# Substitutions in a minibinder against a Chloroflexota NadR/Ttd14 AAA domain-containing protein

The target was a NadR/Ttd14 AAA domain-containing protein from Chloroflexota.

Target sequence: MRPRKPVKQAQQEKCPLIAVVGPCAAGKSLLVQALRARGYNAREVAQEHSYVPTMWQRVTHPDLLIYLDVSWQVACRRRPTDAGANWWAELSRRLRHARRHAHLYIHTDGLTPQEVLDRTLDFLKETIP

Starting binder sequence: SIERNARLIARNFRKLMRVFREAGAKVDPAEVMRGLINAGPNLGKLVAKYRSLAKSEKDKEEVEVLMHKIMSNIQEIRYELQ

The predicted pose of the binder on its target:
């Protein structure tokens, strides 16, 4: 055995940290659970609840950022709420920086959780050897 | 690991309480921790509440960062207990 890069050291370098952000009801928890079940180091970051635009970078220092988007109309249908359009505009403002810097963006309005997962897995296979 | 995440929670919680103490805020640490553990969909309201106890923008950001780091570690523990 001649490992120049032993598996233990390479695991830290080969297991990139994936942050998943997006509005409420975009499916972040479902995606994170599915990715973690497959061995990916995925974390949800509550960027939509932060006054700091770069919170997603401050909490986890991720190697990859996935943005799951959803329209207000679909979000309300998925999780009925009495929060109004002003609240949604504030969430969008908090998420703007993350949206601009995402390595993968998925608009989930017409997608099932499995379709979101499949697109994410395709992206990860192209991006992580 | 659960153990590593618990240590990070404790460290960041001590930093958070220090920020409140230096700002002259009177908080019950047990109430703050229980709020973080039970925040769920109310995290945004909780962040607004506690960031308001700090005076400078720098300290308000530090409160937010510490709260979100603690929440991230709590979520990690919850995943590991499934």
């Amino acid at each position: 055995m001649r490992p120049r890069k032993p598996v233990k050291q390479a695991q830290q370098e080969k297991c990139p940290l994936i942050a998943v952000v997006g509005p409420c009801a975009a499916g972040k928890s479902l995606l994170v659970q599915a990715l973690r079940a497959r061995g990916y180091n995925a974390r949800e970051v509550a960027q939509e609840h932060s006054y700091v635009p770069t919170m997603w970078q401050r909490v986890t220092h991720p190697d990859l950022l996935i943005y799951l988007d959803v329209s207000w109309q679909v979000a309300c249908r998925r999780r009925p709420t009495d929060a109004g359009a002003n609240w949604w505009a504030e969430l969008s403002r908090r998420l703007r920086h993350a949206r601009r810097h995402a390595h993968l963006y998925i608009h989930t309005d017409g997608l099932t959780p499995q379709e979101v997962l499949d697109r994410t897995l395709d992206f990860l296979k192209e991006t992580i050897p | 690991s659960i153990e590593r995440n618990a240590r990070l929670i404790a460290r960041n919680f001590r930093k958070l309480m220090r920020v409140f103490r230096e700002a002259g805020a009177k908080v019950d640490p047990a109430e703050v921790m229980r709020g973080l553990i039970n925040a769920g969909p109310n995290l945004g309201k909780l962040v607004a509440k506690y960031r308001s106890l700090a005076k400078s923008e720098k300290d308000k950001e530090e409160v937010e960062v510490l709260m979100h780091k603690i929440m991230s570690n709590i979520q990690e523990i919850r995943y590991e207990l499934q």

All structures and binding outcomes here were predicted by modelling, and none was measured.

## Mutant 1: lysine in place of Ala48

Lysine in place of Ala48, on the binder's third helix, gave a predicted gain over the starting design. Alanine had only grazed the target's Tyr51, and lysine did no more in this model, so the contacts did not explain the gain. Lys48 was carried forward.

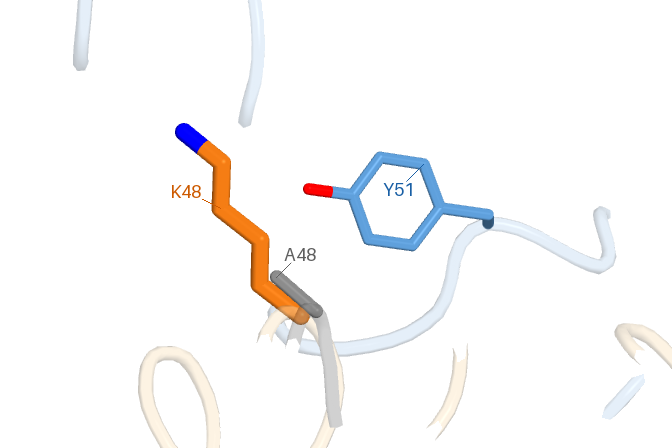
Lysine (orange) in place of the binder's Ala48 (gray), with the target's Tyr51 in blue. The close-ups each come from a single predicted structure, whose polar contacts are dashed; the discussion ignores those that don't recur across predictions.

## Mutant 2: arginine in place of Tyr79

With arginine in place of Tyr79, on the fourth helix, the binder ranked lower than the best design so far. Tyrosine had rested against the target's Arg36. Arginine touched the target's Val32 and Arg36 and formed a salt bridge with its Glu44, but also brought a positive charge close to Arg36. That repulsion, or the loss of the aromatic ring, may have outweighed the new bridge. Tyr79 stayed.

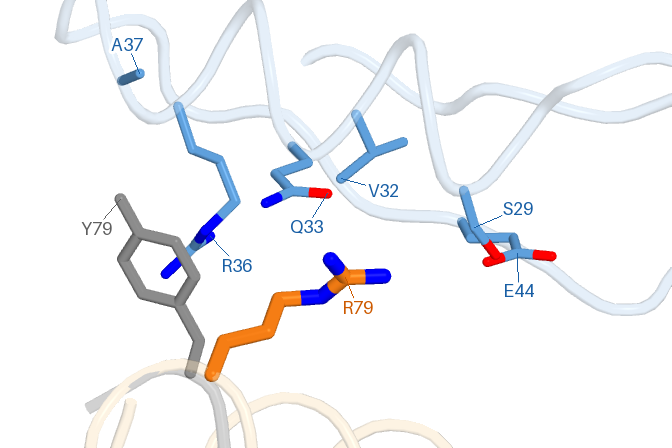
Arginine in place of Tyr79, with target residues including Val32, Arg36 and Glu44.

## Mutant 3: lysine in place of Leu43

A predicted loss followed from lysine in place of Leu43, on the third helix. Both side chains lay against the target's His49, and the binder's Glu64 picked up a contact with the target's Met55. These contacts gave no clear cause, although a positive charge may have been unwelcome beside the histidine. Leucine was retained.

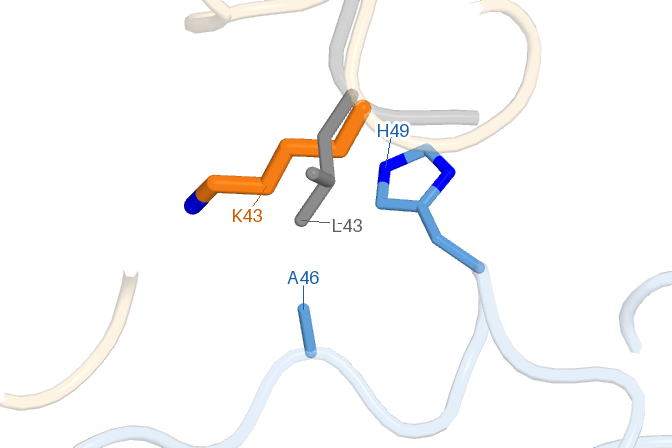
Lysine in place of Leu43, with the target's Ala46 and His49.

## Mutant 4: threonine in place of Glu64

Threonine in place of Glu64, on the fourth helix, ranked far lower than the best design so far. Glutamate had nestled against the target's loop at Ser50, Tyr51 and Val52, making hydrogen bonds to Ser50 and the backbone of Tyr51. Threonine kept only the Val52 contact. Its short, branched side chain probably could not stand in for a carboxylate, which can accept several hydrogen bonds at once. The substitution was dropped.

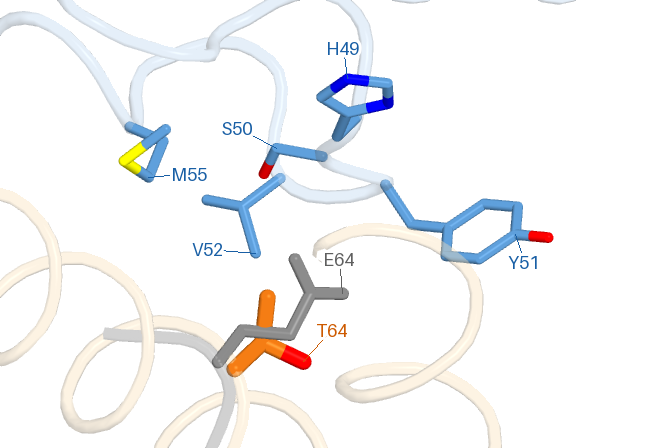
Threonine in place of Glu64, with target residues including Ser50, Tyr51 and Val52.

## Mutant 5: glutamate in place of Tyr79

Putting glutamate in place of the binder's Tyr79 produced a predicted loss. An acid might seem a natural partner for the target's Arg36, but glutamate hardly reached it and formed no salt bridge. Since both charges had now ranked lower here, the broad surface of the tyrosine ring seemed to matter more than charge. Tyrosine remained.

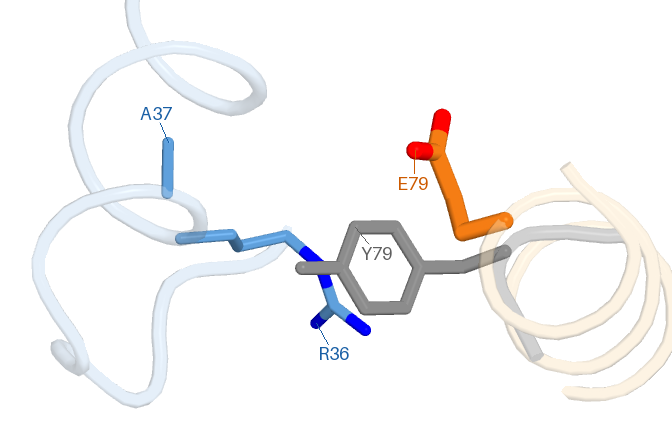
Glutamate in place of Tyr79, with the target's Arg36 and Ala37.

## Mutant 6: tyrosine in place of Glu61

The mutant with tyrosine in place of Glu61, on the fourth helix, ranked lower. Contact with the target's Val52 survived, but a salt bridge to its Arg58 became a hydrogen bond. Elsewhere, the binder's Glu64 gained contact with the target's Met55. The lost charge pairing or an awkward fit of the bulky ring could have been responsible, and this mutant did not separate the two. Glu61 was kept.

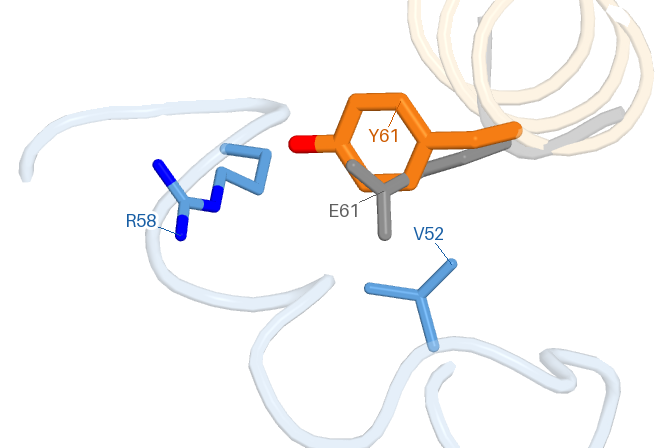
Tyrosine in place of Glu61, with the target's Val52 and Arg58.

## Mutant 7: lysine in place of Val65

Lysine in place of Val65, on the fourth helix, caused a large predicted loss. Valine had sat against the target's Met55. The mutant could not be placed reliably on the target, so its contacts were unknown. A long, charged side chain plausibly suited this nonpolar spot poorly, since taking a charge out of water is costly. Valine stayed.

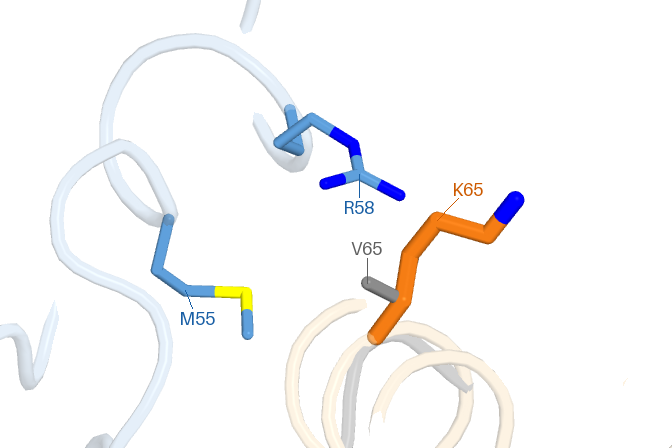
Lysine in place of Val65, overlaid on the earlier design's pose, with the target's Met55 and Arg58.

## Mutant 8: valine in place of Ser72

With valine in place of Ser72, on the fourth helix, the binder ranked higher. Serine had only brushed the target's Val59 and Thr60, whereas valine settled against Val59. Trading a small polar group for a nonpolar one probably gave that hydrophobic side chain a better partner. Val72 joined Lys48 in the best design so far.

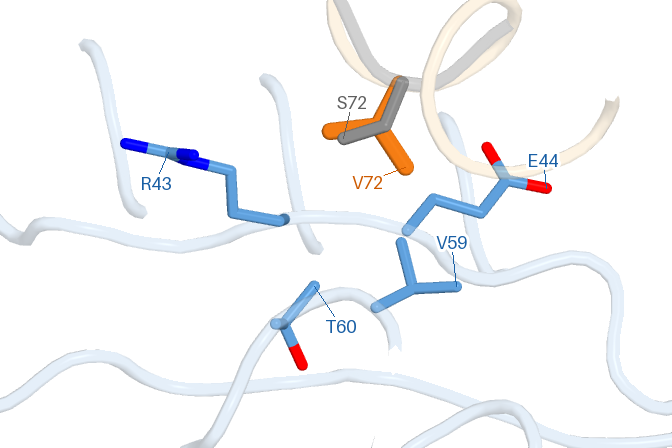
Valine in place of Ser72, with target residues including Val59 and Thr60.

## Mutant 9: lysine in place of Glu76

Lysine in place of Glu76, on the fourth helix, led to a predicted loss. Glutamate had formed salt bridges with the target's Arg36 and Arg43. Lysine still touched Arg43, but lost both bridges and set like charges side by side, which likely explained the result. A new hydrogen bond from the binder's Gln75 to the backbone of the target's Glu44 did not make up the difference, and Glu76 was retained.

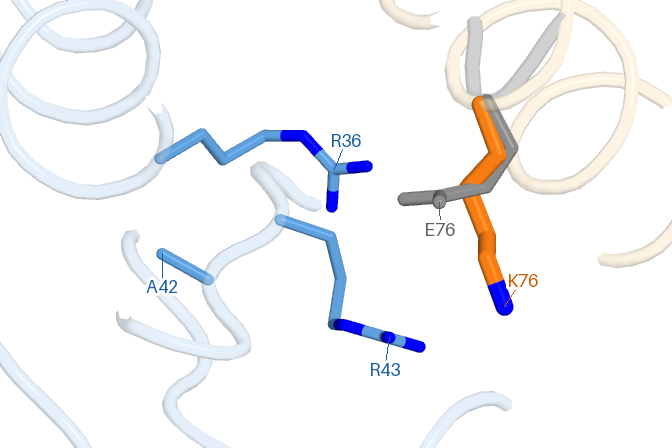
Lysine in place of Glu76, with the target's Arg36, Ala42 and Arg43.

## Mutant 10: arginine in place of Tyr79, alongside Val72

Arginine in place of Tyr79, now in the binder carrying Val72, again ranked lower. Here tyrosine had lain against the target's Val32, Gln33 and Arg36. Arginine gave up the Gln33 contact and, as before, bridged to the target's Glu44 while sitting near the like charge of Arg36. The repeat supported a preference for tyrosine, which stayed.

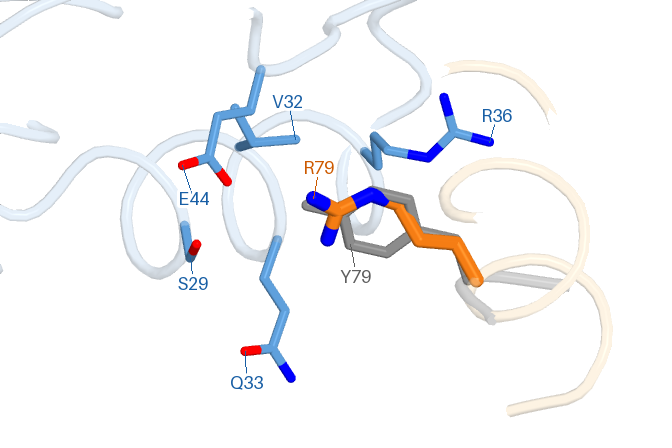
Arginine in place of Tyr79, with target residues including Val32, Gln33, Arg36 and Glu44.

## Mutant 11: aspartate in place of Glu64

Aspartate in place of the binder's Glu64 brought a predicted gain. It preserved the hydrogen bonds to the target's Ser50 and Tyr51 backbone, while its packing shifted from Ser50 and Tyr51 to Ser50 and Val52. The binder's Val65 also switched partners, from the target's Met55 to its Val52.

Aspartate carries the same carboxylate as glutamate on a chain one carbon shorter, and may have held the loop with less flexibility to give up. Read beside the threonine result, this suggested that a short side chain served well provided the hydrogen bonds survived. Asp64 was carried forward.

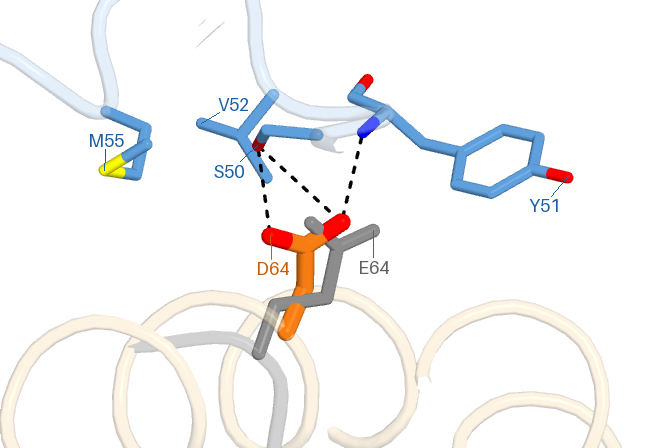
Aspartate in place of Glu64, with the target's Ser50, Tyr51, Val52 and Met55.

## Mutant 12: histidine in place of Lys48

Histidine in place of the binder's Lys48 ranked about level with the best design so far. By this stage lysine lay against the target's Tyr51, and histidine kept that contact while adding a hydrogen bond to it. Such a bond may gain little when it merely replaces one to water. Lys48 remained.

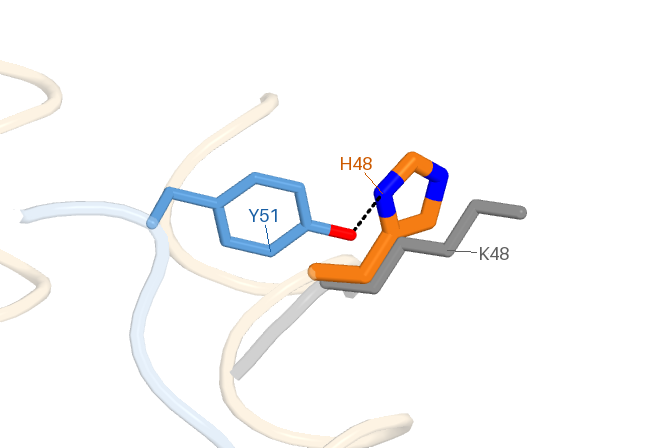
Histidine in place of Lys48, with the target's Tyr51.

## Mutant 13: leucine in place of Glu61

The ranking hardly moved with leucine in place of the binder's Glu61. Leucine lost the salt bridge to the target's Arg58 but leaned on both that residue and Val52. Nonpolar contact apparently compensated, so the earlier loss with tyrosine probably involved size or shape and not simply the missing charge. Glutamate was kept.

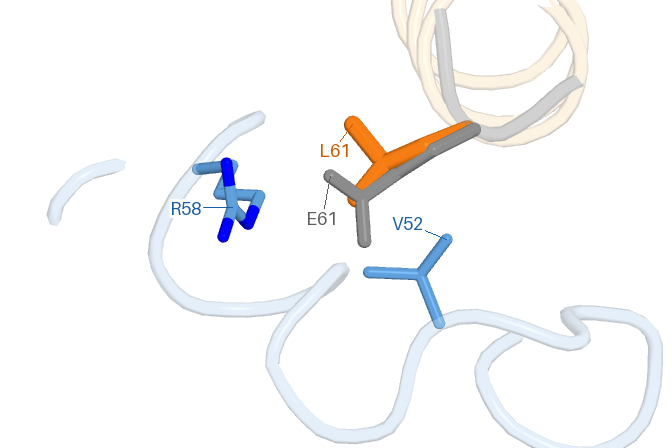
Leucine in place of Glu61, with the target's Val52 and Arg58.

## Mutant 14: aspartate in place of Glu80

Aspartate in place of Glu80, late in the fourth helix, left predicted binding essentially unchanged. Glutamate had made no lasting contact with the target, and aspartate only skimmed the target's Arg36. The position seemed peripheral, and Glu80 stayed.

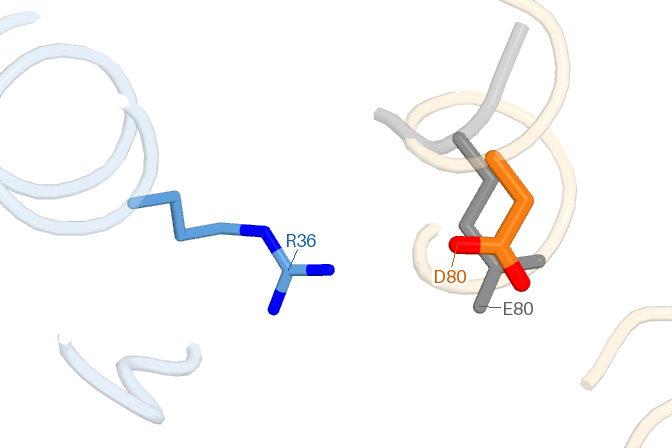
Aspartate in place of Glu80, with the target's Arg36.

## Mutant 15: glutamine in place of Leu43

Glutamine in place of the binder's Leu43 gave neither a clear predicted gain nor a loss. Like leucine, it rested on the target's His49. A neutral polar residue was therefore tolerated, hinting that lysine's charge had been the earlier problem. Leu43 was retained.

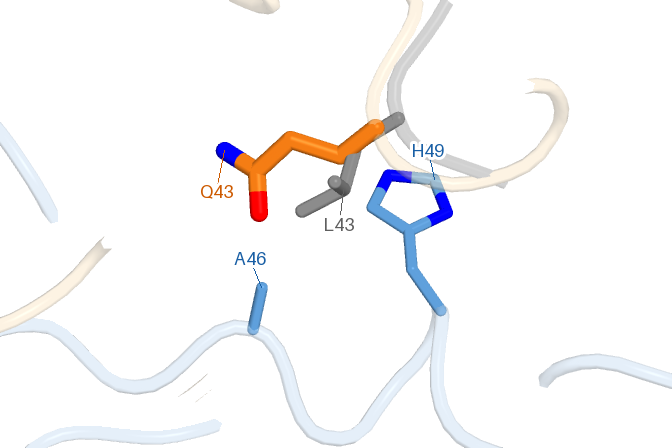
Glutamine in place of Leu43, with the target's Ala46 and His49.

## Mutant 16: isoleucine in place of Val47

With isoleucine in place of Val47, on the third helix, the binder ranked about the same. Both residues contacted the target's Tyr51, and the extra carbon found no new partner. Valine stayed.

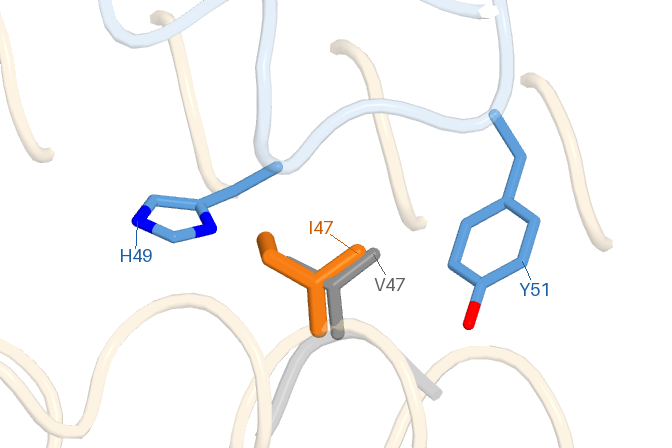
Isoleucine in place of Val47, with the target's His49 and Tyr51.

## The final design

The best design overall carried lysine in place of Ala48, aspartate in place of Glu64 and valine in place of Ser72. It ranked far higher than the starting design, and its interface was predicted with confidence.

Final sequence: SIERNARLIARNFRKLMRVFREAGAKVDPAEVMRGLINAGPNLGKLVKKYRSLAKSEKDKEEVDVLMHKIMVNIQEIRYELQ

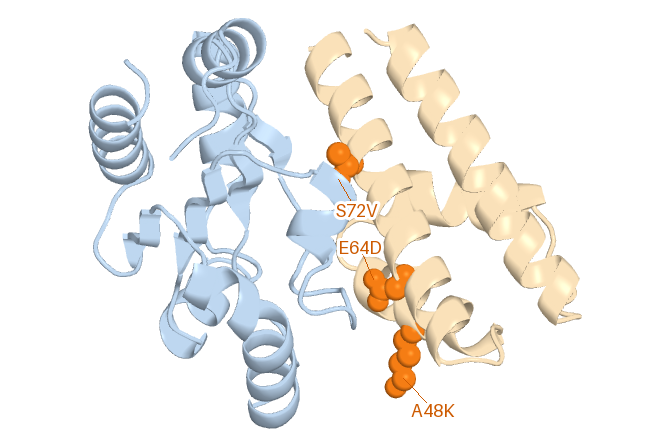
The final complex, with the target pale blue, the binder pale orange and the binder's Lys48, Asp64 and Val72 side chains as orange spheres.

## What this target wants from a binder

The predictions favored an interface carried mainly by the binder's fourth helix. Position 64 did best with a carboxylate, preferably aspartate, hydrogen-bonded to the target's Ser50 and Tyr51 backbone. Valines at 65 and 72 suited the target's nonpolar Val52 and Val59. An acid at 76 paired with the target's Arg36 and Arg43, while tyrosine at 79 covered its Val32 and Arg36. The binder's Arg51, His68, Lys69 and Gln82 also made contacts but were never varied.

Other binder positions allowed more choice: leucine or glutamine at 43, valine or isoleucine at 47, lysine or histidine at 48, and glutamate or leucine at 61. The predictions disfavored lysine at 43, 65 or 76, tyrosine at 61, threonine at 64, and arginine or glutamate at 79. The largest predicted losses came from removing the carboxylate at 64 and putting lysine at 65.